The binder covers a surface of the thioredoxin domain of the Arabidopsis thaliana chloroplast protein CDSP32 that consists of a short helix and the loops around it, where hydrophobic side chains lie among acidic residues and a lysine. All statements about binding here, including structures and outcomes, come from computation rather than measurement.

Target sequence: HEEEGIEPDQLMGDVLYYGDNHSAVVQLHGRPDVEKLIDENRTGGKLIVLDVGLKHCGPCVKVYPTVLKLSRSMSETVVFARMNGDENDSCMEFLKDMNVIEVPTFLFIRDGEIRGRYVGSGKGELIGEILRYSGV

Starting minibinder, 87 residues: QKELTKEERIAEFRELLIELIQILKEDAEDGIDYSHYPFDLLKESKKELAKVEAGEKSSNSARFRLYLIYARIKKRRKREAAAAAAQ

The starting binder meets the target mainly through helix 3, with further contacts from helix 1 and the loop before it. Each variant carries one swap and is compared with the baseline, the best design up to that point.

The first variant changes binder Leu68 to Val in helix 3, where the leucine rests against target Ile101. The swap is predicted to be damaging. No reliable bound arrangement emerges, possibly because the shorter valine cannot reach far enough to maintain the hydrophobic contact.

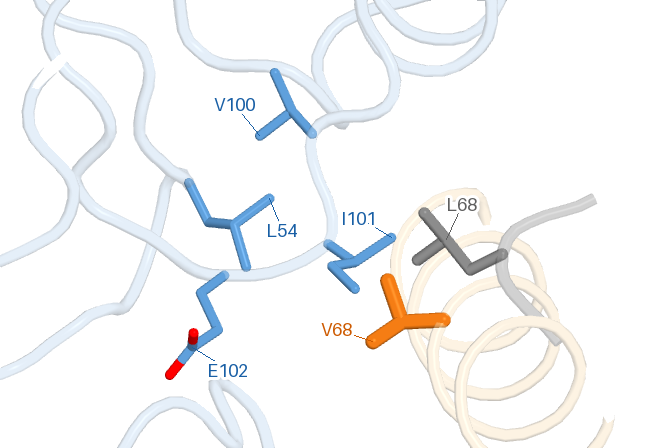
Leu68 to Val near target Leu54, Val100, Ile101 and Glu102, with the old side chain in gray, the new one in orange and the target's residues in blue. Throughout, dashed lines are the polar contacts of just the one model drawn; the discussion ignores those that don't recur across predictions.

Binder Lys2 to Arg alters a residue in the N-terminal loop that has no persistent contact with the target. This swap is predicted to be advantageous and enters the baseline. Arg2 makes no lasting contact either, although binder Arg72 now lies against target Glu102. The contacts do not explain how so distant a change helps.

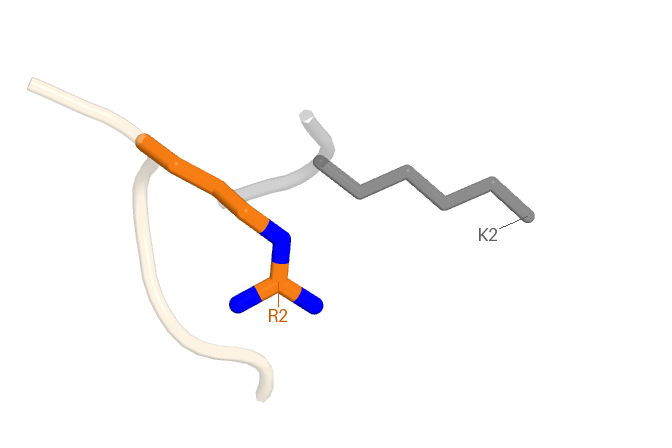
Lys2 to Arg, with the old binder laid onto the new pose and no target residue near enough to be drawn.

In helix 3, binder Tyr67 to Trp enlarges an aromatic side chain that lies against target Lys96. The prediction is that this is damaging. Trp67 keeps the Lys96 contact and also reaches target Ile101, so the contacts alone do not account for the setback.

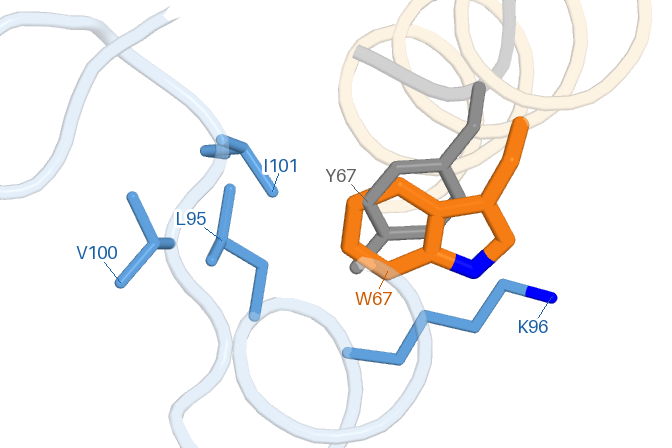
Tyr67 to Trp beside target Leu95, Lys96, Val100 and Ile101.

Binder Asn60 to Thr, also in helix 3, replaces a residue that hydrogen-bonds to the backbone of target Glu87 and touches Met92. The variant is predicted to be damaging. Thr60 contacts target Asp86, Asn88 and Met92 and hydrogen-bonds to Asp89. In this baseline, the new interactions may not make up for the lost backbone bond.

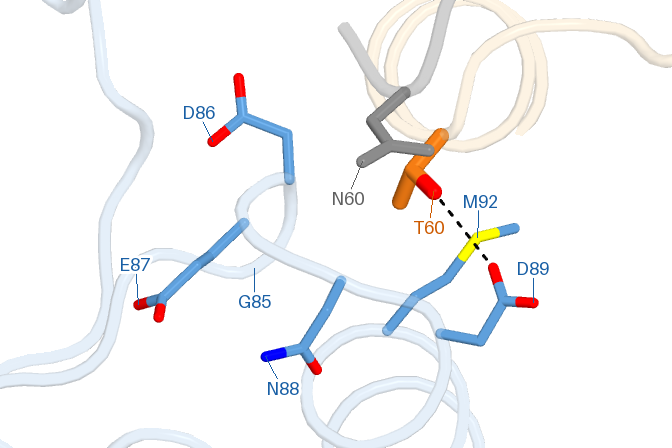
Asn60 to Thr among target Asp86, Glu87, Asn88, Asp89 and Met92.

Binder Arg72 to Glu reverses the charge of a helix 3 residue that sits against target Ile101 and Glu102. A severely damaging effect is predicted. The complex has no dependable model, plausibly because the swap shortens the side chain and brings a negative charge close to target Glu102.

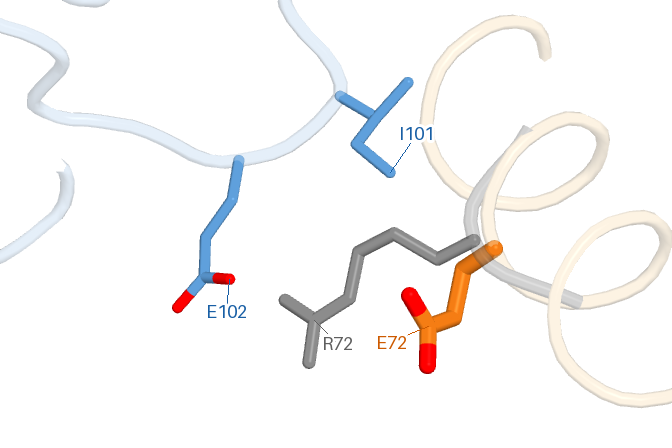
Arg72 to Glu next to target Ile101 and Glu102.

With binder Leu68 to Met, an unbranched side chain replaces the leucine that touches target Ile101. The change is predicted to be advantageous, and Met68 joins Arg2 in the baseline. The methionine contacts target Leu54, Ile101, Glu102 and Val103. Its length and flexibility probably let it settle between two target loops, a reading that also fits the result for the shorter valine.

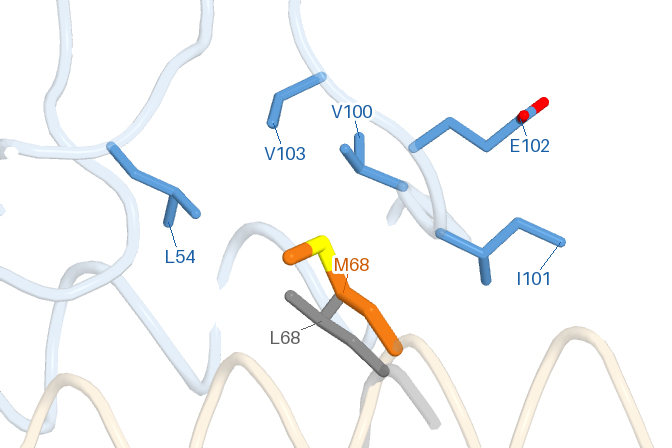
Leu68 to Met with target Leu54, Val100, Ile101, Glu102 and Val103.

Binder Asn60 to Thr is then tested with Met68 present, where the asparagine touches target Asp86 and Met92 and bonds to the Glu87 backbone. Here it is predicted to be tolerated, and the baseline keeps Asn60. Thr60 contacts target Asp86, Asn88 and Met92 with no hydrogen bond. The backbone bond thus appears dispensable in this setting, perhaps because Met68 secures the helix elsewhere.

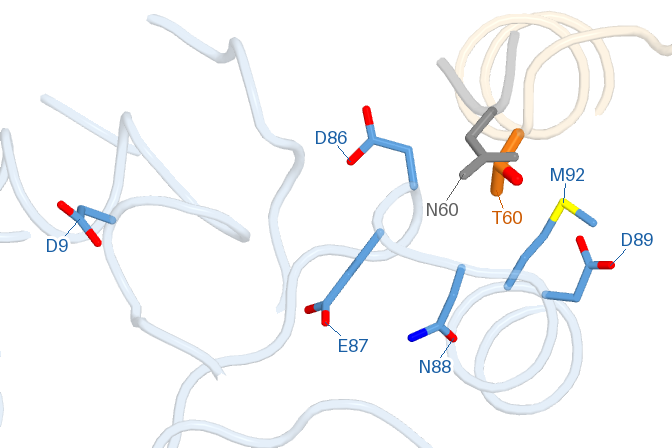
Asn60 to Thr with target Asp9, Asp86, Glu87, Asn88, Asp89 and Met92.

Binder Phe64 to Leu removes a ring that extends from helix 3 to target Leu54, Gly85, Asp86, Met92 and Leu95. The swap is predicted to be tolerated, with no clear gain, so Phe64 stays. Leucine touches the same residues, which suggests that this largely nonpolar patch calls for hydrophobic bulk but not necessarily an aromatic ring.

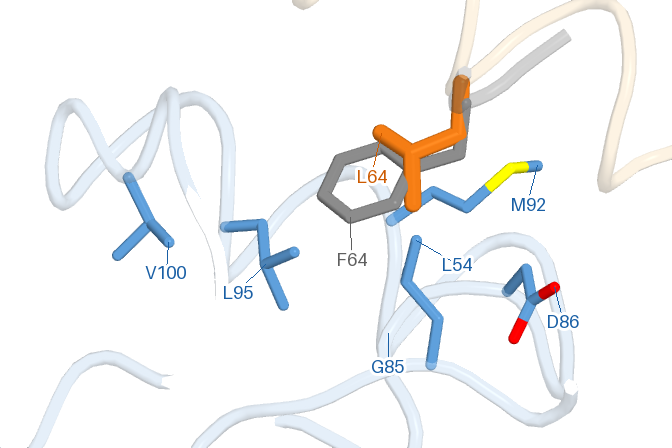
Phe64 to Leu facing target Leu54, Gly85, Asp86, Met92, Leu95 and Val100.

Binder Tyr67 to Arg puts a positive charge in place of the ring that lies on target Lys96. It is predicted to be highly damaging. No convincing complex is obtained. Repulsion from the lysine is a likely cause, together with the loss of a flat surface against its hydrocarbon stem.

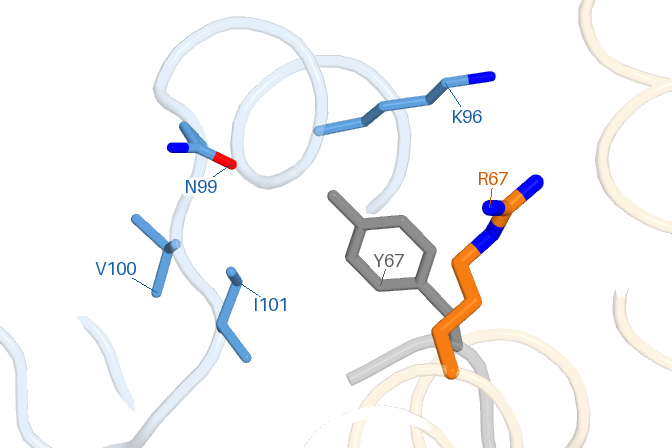
Tyr67 to Arg near target Lys96, Asn99, Val100 and Ile101.

In this baseline, binder Arg72 hydrogen-bonds to the backbone of target Ile101 and rests on both Ile101 and Glu102. Changing Arg72 to Met is predicted to be damaging. Met72 retains only the Glu102 contact. A long neutral chain can apparently supply some of the packing, but it has neither the hydrogen-bond donors of arginine nor a charge to complement the glutamate.

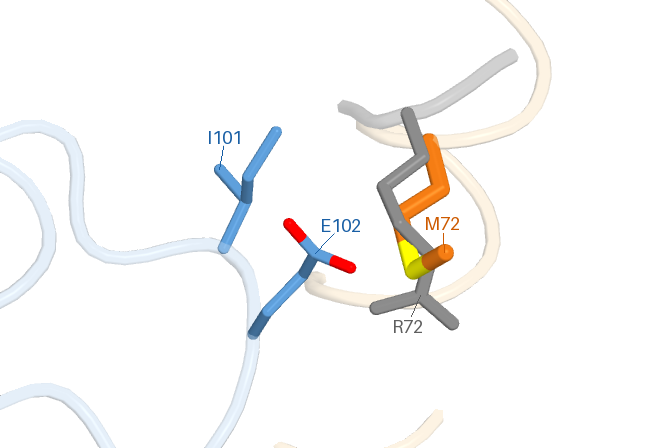
Arg72 to Met beside target Ile101 and Glu102.

Binder Leu4 to Phe affects the N-terminal loop, where the leucine only grazes target Glu93. The predictions indicate that it is tolerated, and the baseline is unchanged. Phe4 forms no consistent contact, so this peripheral position probably contributes little with either side chain.

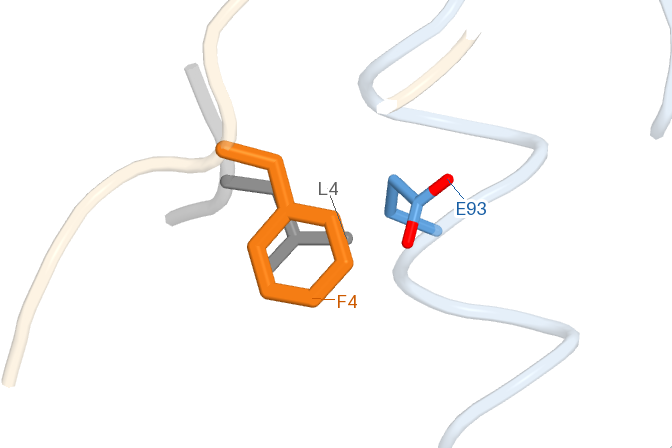
Leu4 to Phe near target Glu93.

Binder Arg72 to Glu is next made alongside Met68, replacing the arginine that bonds to the target Ile101 backbone and contacts Ile101 and Glu102. As before, it is predicted to be severely damaging. The binder again lacks a reliable placement, suggesting that better packing at position 68 cannot offset an acid facing target Glu102.

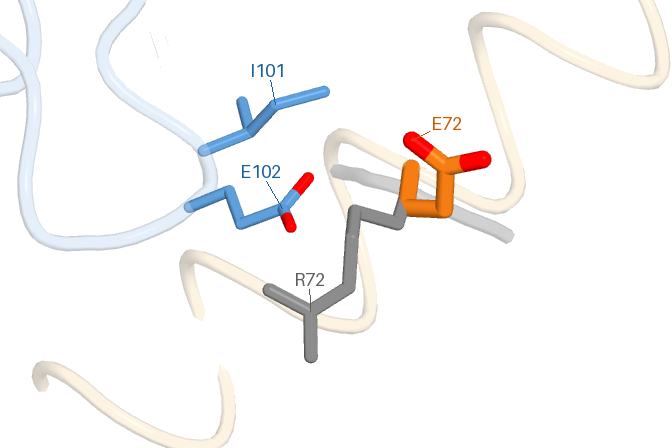
Arg72 to Glu in the Met68 baseline, with target Ile101 and Glu102.

Binder Arg72 to Ile substitutes a short, branched hydrophobic residue for the same contacts with target Ile101 and Glu102. The predicted effect is strongly damaging. No credible bound structure results. Because isoleucine is uncharged, repulsion cannot be the whole story at this position. The milder penalty for methionine suggests that reach matters as well as polar chemistry.

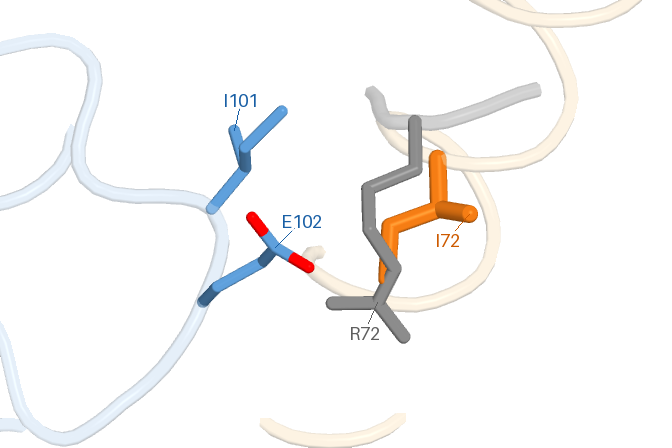
Arg72 to Ile facing target Ile101 and Glu102.

Binder Arg63 to Phe replaces a helix 3 residue that forms a salt bridge with target Asp89 and leans on Met92. This variant is predicted to be very damaging. Its docking is uncertain. A phenyl ring could in principle suit the methionine, but it cannot pair with the aspartate, and losing that pairing is the probable cause.

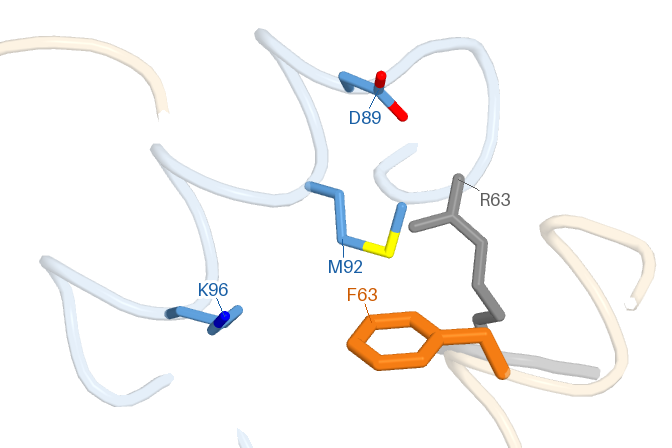
Arg63 to Phe near target Asp89, Met92 and Lys96.

Binder Tyr67 to Ile exchanges the ring against target Lys96 for a compact aliphatic group. The swap is predicted to be heavily damaging. It yields no trustworthy model of the complex. Together with the arginine result, this suggests that the position needs a broad aromatic face and that hydrophobicity alone is insufficient.

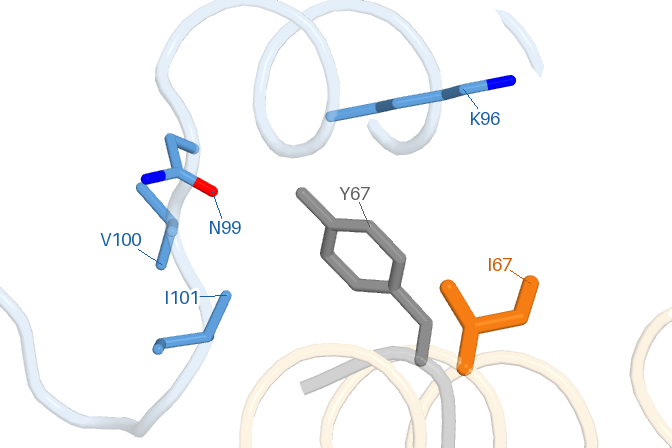
Tyr67 to Ile with target Lys96, Asn99, Val100 and Ile101.

Binder Tyr67 to Trp, again replacing the tyrosine on target Lys96, is now combined with Met68. In this setting it is predicted to be advantageous, and Trp67 is carried forward. The indole contacts target Lys96, Val100 and Ile101, while binder Arg65 gains a contact with target Leu54 and a hydrogen bond to the His56 backbone. This variant differs from the earlier tryptophan variant only at position 68. The flexible methionine may allow the helix to seat the larger ring in a way that leucine does not.

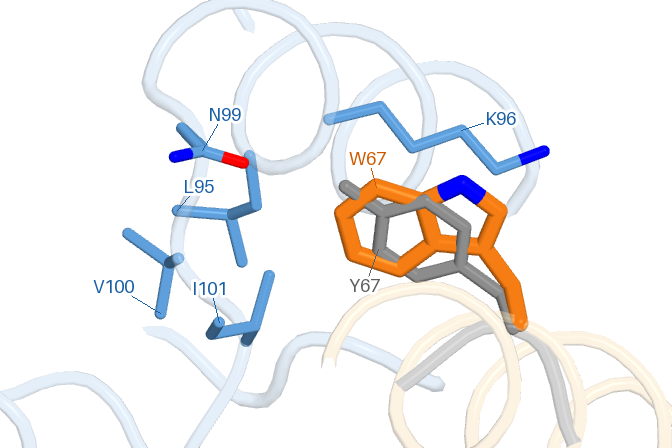
Tyr67 to Trp in the Met68 baseline, with target Leu95, Lys96, Asn99, Val100 and Ile101.

Binder Glu15 to Ala removes a charge from helix 1 at a position with no regular target contact. The swap is predicted to be tolerated but is not adopted. Ala15 likewise stays clear of the target, consistent with a position outside the interface.

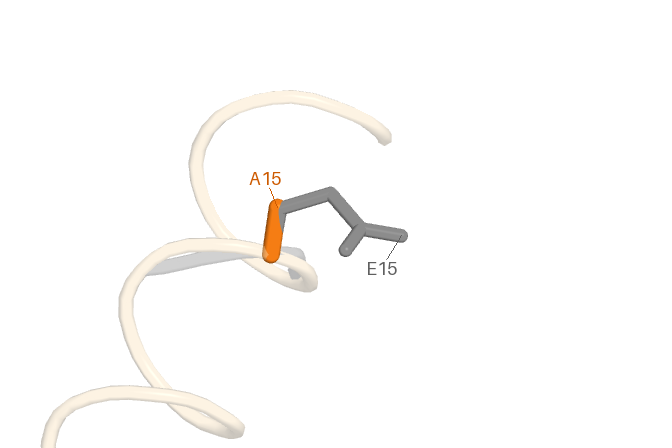
Glu15 to Ala, with no target residue close enough to be drawn.

The best design overall carries Lys2 to Arg, Leu68 to Met and Tyr67 to Trp. It is predicted to be far better than the starting binder, and its interface is modelled with confidence.

Final binder sequence: QRELTKEERIAEFRELLIELIQILKEDAEDGIDYSHYPFDLLKESKKELAKVEAGEKSSNSARFRLWMIYARIKKRRKREAAAAAAQ

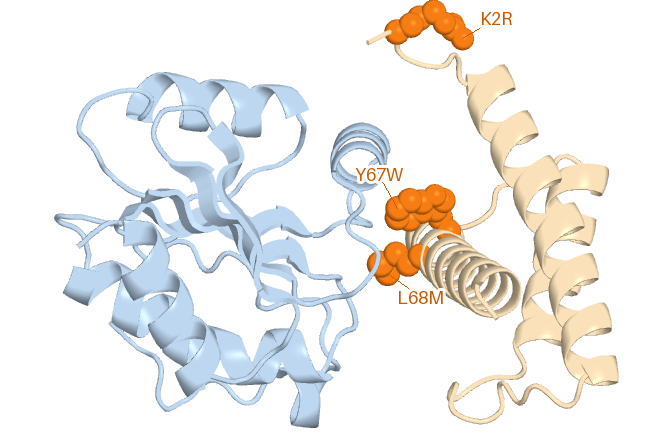
The whole final complex, with the target in pale blue, the binder in pale orange and the side chains that differ from the start as orange spheres.

For this target, the predictions favor a helix with a hydrophobic center and flanking arginines. Binder position 64 accepts phenylalanine or leucine against the patch formed by target Leu54, Met92 and Leu95. Position 68 does best with a long, flexible methionine reaching target Leu54, Ile101 and Glu102. Position 67 needs an aromatic ring on target Lys96, with tryptophan preferred to tyrosine only when Met68 is present. On either side, binder Arg63 pairs with target Asp89, and binder Arg72 bonds to the target Ile101 backbone beside Glu102.

Binder position 60 accepts asparagine or threonine once Met68 is in place, and positions 4 and 15 are indifferent to the swaps tried. The modelled interface also includes salt bridges from binder Arg9 to target Asp89 and from binder Glu12 to target Lys96, although Glu12 lies near the like-charged target Glu93. Neither these binder residues nor the contacting Arg65 and Ala71 are tested by a swap. The predictions argue against short, branched side chains at binder positions 67, 68 and 72, a positive charge at 67, and giving up the arginine at 63 or 72, particularly for an acid facing target Glu102.